Substitutions in a minibinder against the gliding motility lipoprotein GldH

The binder covers a run of strands and neighbouring loops on GldH from Bacteroidia, a surface where aromatic rings lie among acidic and basic side chains. Nothing here comes from an assay: all structures and effects on binding are model predictions.

Target sequence: MKANKILAVFLLIGILASCNRNEVYFDYRTVDAGGWSKDSLQVYNIDVKDSISKFNIYLHVRHYGTYPYQNLWMFIDYKDMKDSIPKHDTIECYLADEYGKWIGNGTGALRELPVFIRKNVQFPSGGKYQISIRHGMRDSLLTGINKIGIRVEKSE

Starting design: GPLGNEAEPDFTDEDMARLVDQFLEEVEDDEETPDEAAAYRARLYAAGDSAEQTAVIREYRLFRKSLQ

Computed backbone of the complex, before any changes:
Amino acid sequence: MKANKILAVFLLIGILASCNRNEVYFDYRTVDAGGWSKDSLQVYNIDVKDSISKFNIYLHVRHYGTYPYQNLWMFIDYKDMKDSIPKHDTIECYLADEYGKWIGNGTGALRELPVFIRKNVQFPSGGKYQISIRHGMRDSLLTGINKIGIRVEKSE
Amino acid sequence: GPLGNEAEPDFTDEDMARLVDQFLEEVEDDEETPDEAAAYRARLYAAGDSAEQTAVIREYRLFRKSLQ
């Protein structure tokens, strides 16, 4: 193999090694432009066939600079399709620090903050799972949220 | 940004019960700081309303984060 082809093979191997092979799900729900109703669920249907590995689950909050609070409370329900008893999380995350500076990544109109919500969980039956999220703020219609995402990746 | 605007939640009794149940599981699973976890649990049971309960839970979670 000539030197140029050997270099190309190494570059291709490097590109493939940089891919996130551990991510099994990442999707967003767009919050209505008029706001996030307290009664509205953001729902994620996840098909995880691997019943052996452990996974980490992240929640992503993408928000405008018009979001009115430093914090965001959320209720998260997890449902195993073979188990009718849902597990749940109630979390508080901070989108801004004590000085009102946005914590999330971005420049301009939008910031996005990843929130680590579950570590090293298994899907013992394998198959389809549902995650549902609603906000826990006092507002019946919460303004300033653009998207809510769920990311699931295999633990290292 | 939202300087000084930390919102207190307005949880229903059911929502508050869910938060308390999750906190009690976190405390029960705490093998690293069991004495501190027990103290936070005692403070939760001594709390006079849901706002005090929420504050206790927030403090425990911040304490745990500070150990990382």

The 68-residue binder lays its N-terminal loop along target Tyr69, Gln70 and Asn71, while its first and third helices meet the strands bearing Trp73, Phe75, Thr90 and Glu92. Each mutant is compared with the parent, the best design up to that point. Substitutions always refer to the binder.

1. Pro2Ile+Phe11Tyr is set against the parent, and its predicted binding is far inferior. In the parent's loop, Pro2 nestles among target Tyr69, Gln70, Ala96, Gly100 and Trp102, and Phe11 lies against target Trp73, Phe75 and Gly136. The mutant cannot be placed reliably. Losing the proline ring or adding a hydroxyl to a nonpolar contact could each be responsible.

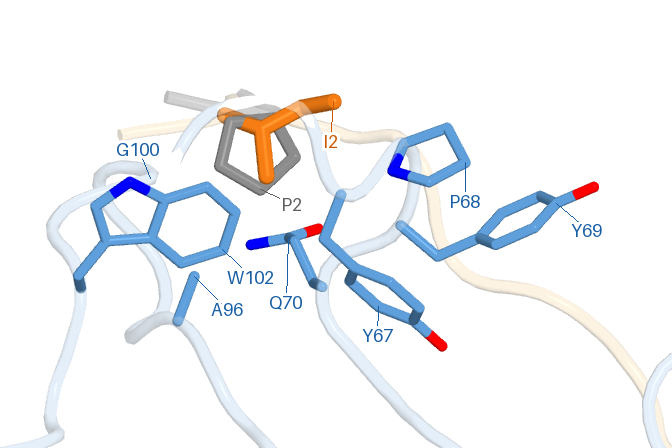
Pro2Ile near target Tyr69, Gln70 and Trp102, with the old side chain gray, the new one orange and target residues blue. Throughout, dashed lines are the polar contacts of just the one model drawn; a bond that most other predictions lack is treated as absent in the text.

2. For this binder, Leu3Glu+Arg58Glu is predicted to hinder binding severely. Loop residue Leu3 rests on target Tyr99 and Gly100, and Arg58 in the third helix forms a salt bridge with target Glu92. No dependable pose emerges. Putting an acid opposite Glu92 is a plausible cause, though the two substitutions are not separated.

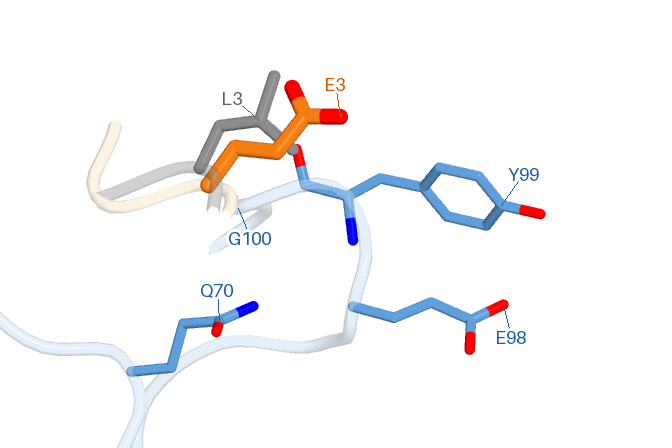
Leu3Glu with target Glu98, Tyr99 and Gly100.

3. Modelled binding for Asn5Thr+Ala7Asn: likely equal to the parent's. Thr5 keeps hydrogen bonds to the backbone of target Pro68 and Gln70 but gives up Tyr69 and another bond to Gln70. Asn7 retains alanine's contacts and adds target Met137 and a hydrogen bond to the Arg138 backbone. Gains and losses in the loop may cancel, and the parent stays.

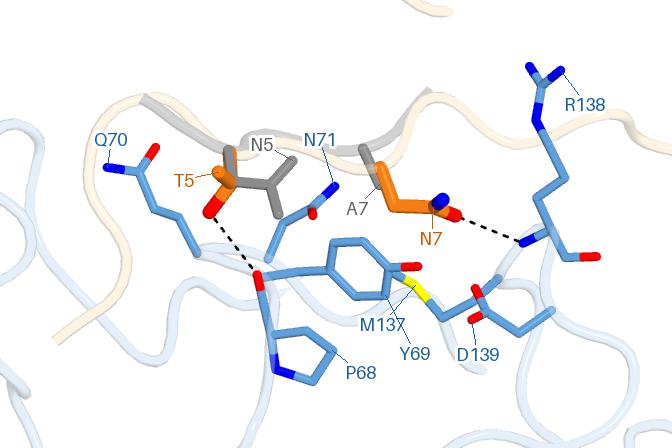
Ala7Asn and Asn5Thr with target Pro68, Tyr69, Gln70, Met137 and Arg138.

4. Arg61Trp comes out superior to the parent in predicted binding. This third-helix position trades a hydrogen bond to the backbone of target Thr90 for packing against target Trp73. Binder Arg58 also gains contact with Trp73 and a hydrogen bond to Tyr94, although binder Leu19 loses Trp73. Covering the target's indole with another large ring probably outweighs the losses. This mutant becomes the parent.

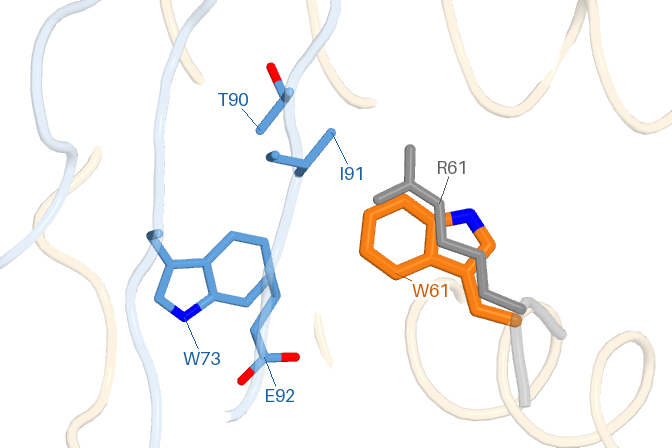
Arg61Trp with target Trp73, Thr90 and Glu92.

5. Leu3Asp is predicted to be binding-neutral. The aspartate only grazes target Tyr99 and Gly100, where leucine packs, so this contact appears to contribute little. Tolerance of an acid here also points toward Arg58Glu as the trouble in mutant 2, without proving it. The parent keeps Leu3.

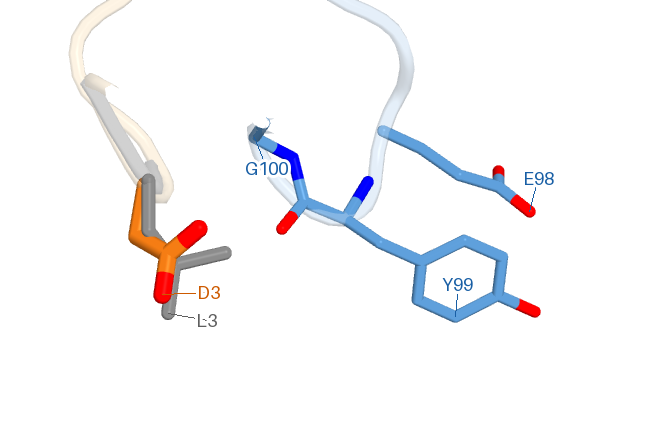
Leu3Asp with target Glu98, Tyr99 and Gly100.

6. Expected binding for Asp10Gln: likely worse than the parent's. In this parent, loop residue Asp10 forms a salt bridge with target Lys38 and a backbone hydrogen bond with Gly136, and rests against Arg138. Glutamine keeps only the Arg138 contact. A negative charge may suit a position flanked by two basic target residues, and Asp10 stays.

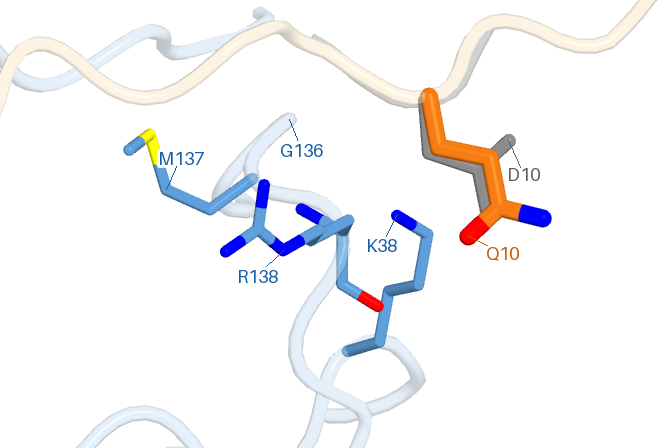
Asp10Gln with target Lys38, Gly136 and Arg138.

7. Set against the parent, Asp15Glu shows superior predicted binding. Both acids, on the first helix, lie against target Phe75 and pair with Arg134. The extra methylene may ease that pairing, but the contacts do not explain the gain. Binder Asp10 even loses its bonds to Lys38 and Gly136, so those bonds are evidently dispensable. Glu15 is carried forward.

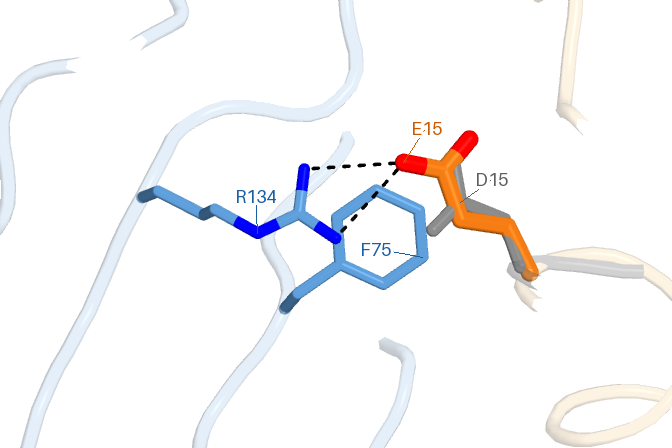
Asp15Glu with target Phe75 and Arg134.

8. In the model, Pro2Ala hinders binding. Proline fits among target Tyr69, Gln70, Ala96, Gly100 and Trp102, whereas alanine holds no lasting contact with the target. The rigid ring probably both fills this aromatic nook and steadies the end of the chain. Pro2 stays.

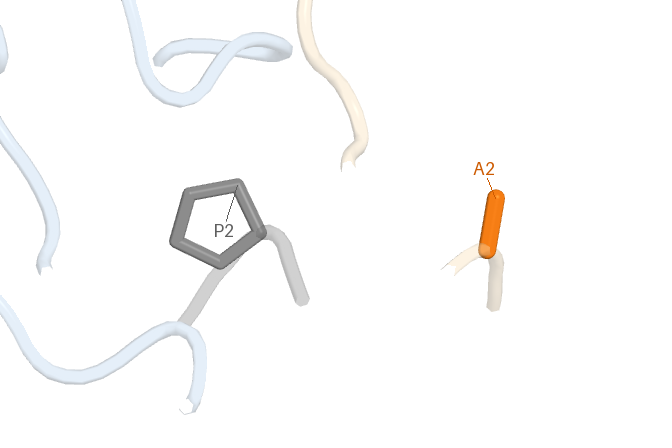
Pro2Ala, with the old binder laid onto the new pose and no target residue near enough to draw.

9. Predicted binding for Leu19Ala: likely far worse than the parent's. Leu19 in the first helix packs against target Thr90, which alanine scarcely reaches. Binder Phe11 picks up Thr90, and binder Thr54 loses target Trp73. The penalty is large for so modest a contact, suggesting that leucine also supports the arrangement of the binder's helices.

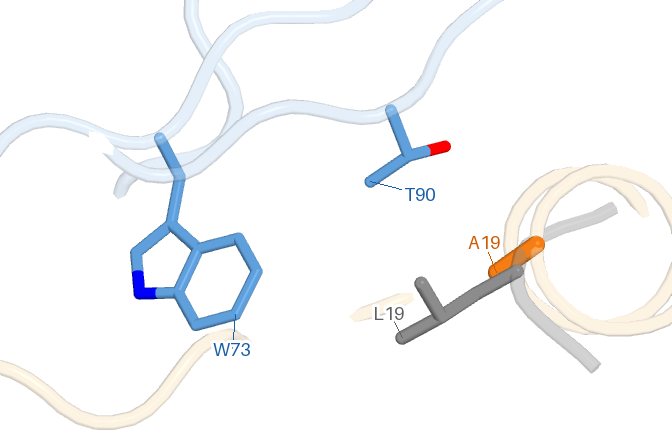
Leu19Ala with target Trp73 and Thr90.

10. Glu15Lys, compared with the parent, is far inferior in computed binding. Glutamate lies on target Phe75 and pairs with Arg134, while the lysine mutant has no trustworthy pose. The likely reason is that an attraction becomes a repulsion, at a spot where binder Arg18 already brings positive charge close to Arg134.

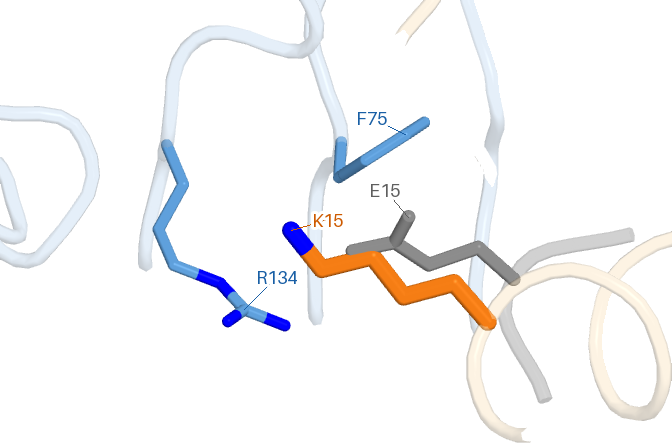
Glu15Lys with target Phe75 and Arg134.

11. Glu15Phe+Arg58Trp is expected to hinder binding greatly. It removes the salt bridges to target Arg134 and Glu92, along with Arg58's hydrogen bond to target Tyr94, and the complex cannot be modelled with confidence. Aromatic bulk apparently does not stand in for these charged partners, though each substitution's share is unknown.

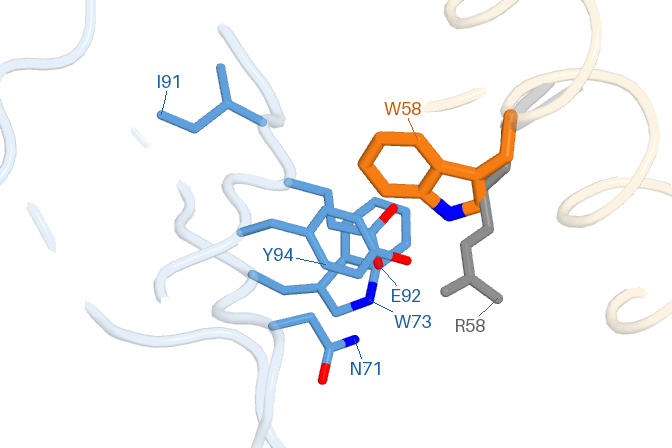
Arg58Trp, laid onto the earlier design's pose, with target Trp73, Glu92 and Tyr94.

12. Modelled binding for Leu19Trp: likely worse than the parent's. Tryptophan keeps target Thr90 and reaches Trp73, but binder Thr54 loses Trp73, and binder Asn5 and Arg18 each lose a hydrogen bond. New contacts elsewhere do not make up the difference. With alanine also unfavorable, position 19 seems to call for a side chain of about leucine's size.

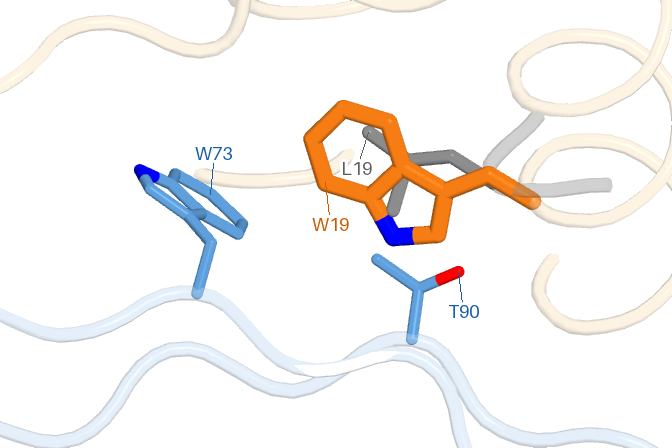
Leu19Trp with target Trp73 and Thr90.

13. Against the parent, Ala7Leu is predicted to be far inferior. Leucine retains the packing on target Tyr69 and the backbone hydrogen bond to Asn71, and adds Met137 and Arg138, so the contacts alone do not account for the drop. Asparagine, tolerated alongside Thr5 in mutant 3, reaches the same area with a hydrogen bond. Purely nonpolar bulk may be what fits poorly.

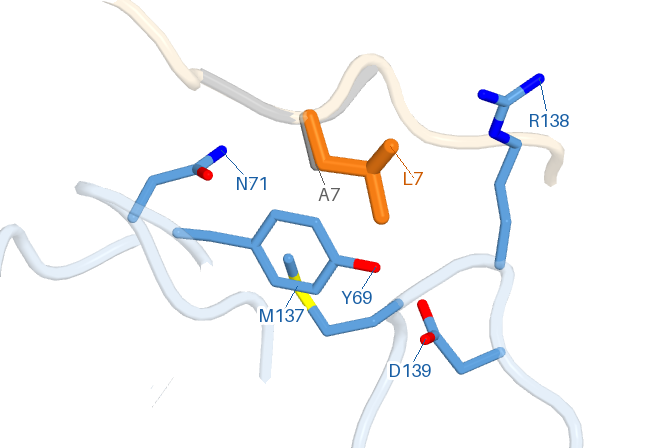
Ala7Leu with target Tyr69, Asn71, Met137 and Arg138.

14. Gln22Asn is binding-neutral in the model. Glutamine, on the first helix, rests on target Thr90 and hydrogen-bonds to its backbone. Asparagine keeps that bond, adds others to the Thr90 side chain and His88 backbone, and touches Asp89. Either neutral amide seems to suit this strand, and the extra bonds bring no clear advantage. Gln22 stays.

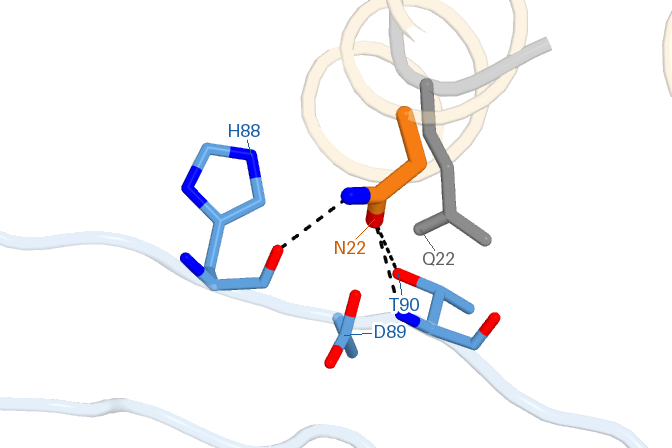
Gln22Asn with target His88, Asp89 and Thr90.

15. Expected binding for Pro9Ile: likely worse than the parent's. Both residues pack against target Trp73. Next door, binder Asp10 loses target Arg138 while binder Glu8 gains a salt bridge to it. This shift suggests that proline helps set the path of the loop, which isoleucine cannot do in the same way.

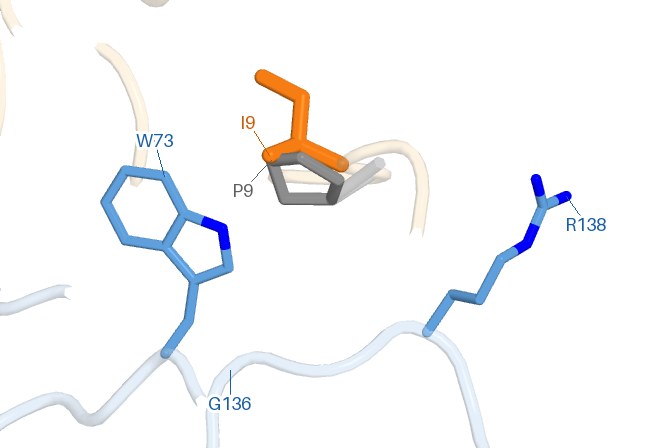
Pro9Ile with target Trp73, Gly136 and Arg138.

16. Glu6Arg+Asp21Ala is set against the parent, and its predicted binding is superior. In the loop, Glu6 sits close to the like charge of target Glu92. Arginine removes that pairing, keeps the packing and hydrogen bond with Tyr94, and adds Asn71 and a backbone bond to Gln70. Position 21 in the first helix makes no stable target contact as either residue. Relief of repulsion is a plausible explanation, but neither substitution is tested alone. Both enter the new parent.

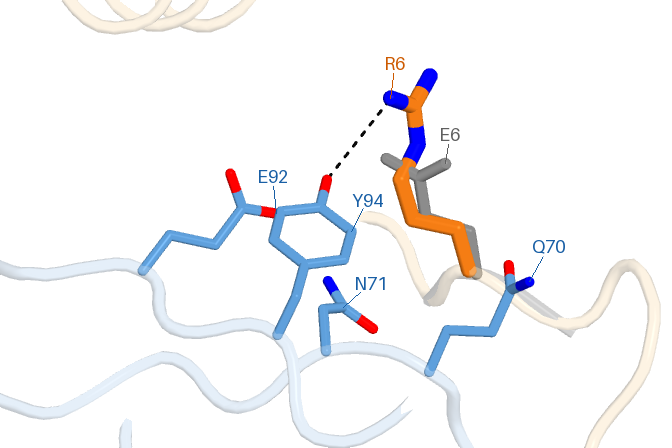
Glu6Arg with target Gln70, Asn71, Glu92 and Tyr94.

17. For this binder, Arg6Met is computed to be binding-neutral. Methionine lies along target Gln70, Asn71 and Tyr94 without arginine's hydrogen bonds, while binder Asn5 regains a bond to Gln70. A positive charge therefore seems unnecessary here, and a long side chain that is not acidic may be enough. The parent keeps Arg6.

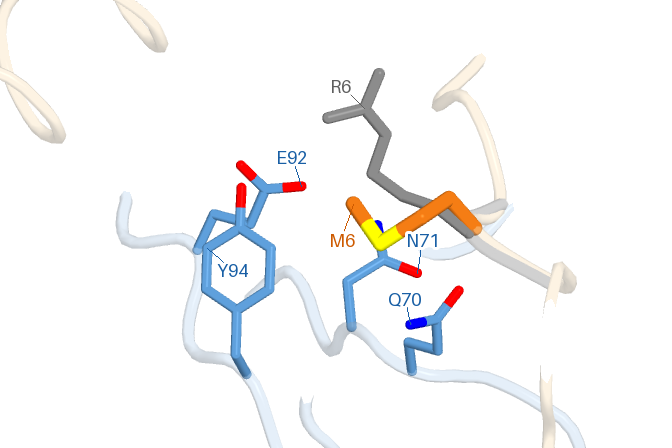
Arg6Met with target Gln70, Asn71, Glu92 and Tyr94.

18. Predicted binding for Leu19Ala+Arg58Gly: likely far worse than the parent's. Ala19 still touches target Thr90, but Gly58 loses the salt bridge to Glu92, and binder Trp61 comes off target Trp73. Binder Arg6 takes over Glu92 without rescuing the result. Glycine may loosen the third helix, yet Leu19Ala alone is already very costly in mutant 9, so the effect of Arg58Gly remains uncertain.

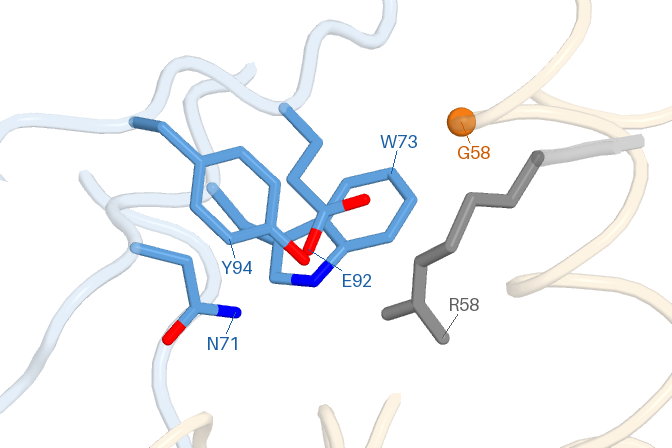
Arg58Gly with target Trp73, Glu92 and Tyr94.

19. Gln22Arg is inferior to the parent in modelled binding. Arginine gains a salt bridge with target Asp89, but drops the hydrogen bond to the Thr90 backbone and approaches the like charge of target Arg118. Both amides tried here keep that bond, so its loss, together with the repulsion, probably outweighs the new ion pair. Gln22 stays.

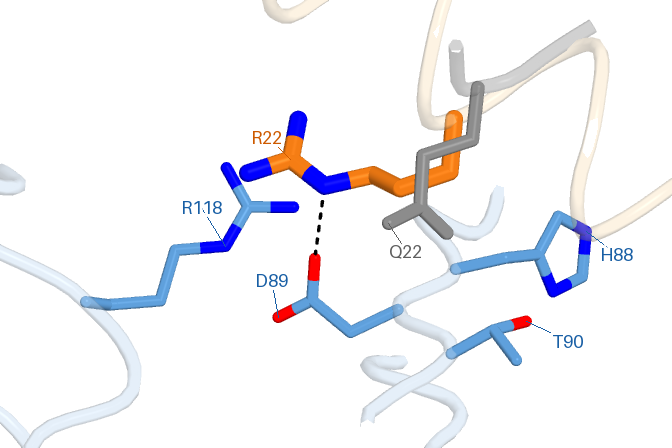
Gln22Arg with target Asp89, Thr90 and Arg118.

The best design overall is mutant 16, which differs from the start by Glu6Arg+Asp15Glu+Asp21Ala+Arg61Trp. Its predicted binding is far better than the starting design's, and its interface is modelled with confidence.

Final design: GPLGNRAEPDFTDEEMARLVAQFLEEVEDDEETPDEAAAYRARLYAAGDSAEQTAVIREYWLFRKSLQ

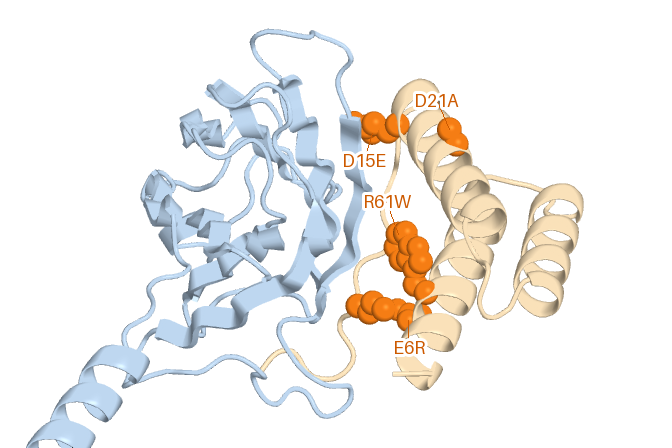
The whole final complex, with the target pale blue, the binder pale orange and side chains that differ from the start as orange spheres.

The predictions favor a binder that surrounds target Trp73 and the neighbouring Phe75 with nonpolar surface, supplied here by Pro9, Phe11, Thr54 and especially Trp61. They favor leucine at binder position 19 against target Thr90, over both alanine and tryptophan. Around this centre, they favor an acid at position 15 facing target Arg134, with glutamate ahead of aspartate, and a neutral amide at position 22 bonding to the Thr90 backbone. Arginine at position 58, opposite target Glu92, looks worth keeping, although it is only ever changed together with another residue.

In the binder's loop, the predictions favor proline at positions 2 and 9, aspartate over glutamine at 10, and arginine or methionine at 6 along target Tyr94. Position 3 accepts either leucine or aspartate. They disfavor leucine at 7 and any charge that faces its like on the target, as with lysine at 15 or arginine at 22. Added contacts alone are a poor guide on this surface, since several mutants gain them and still lose predicted binding.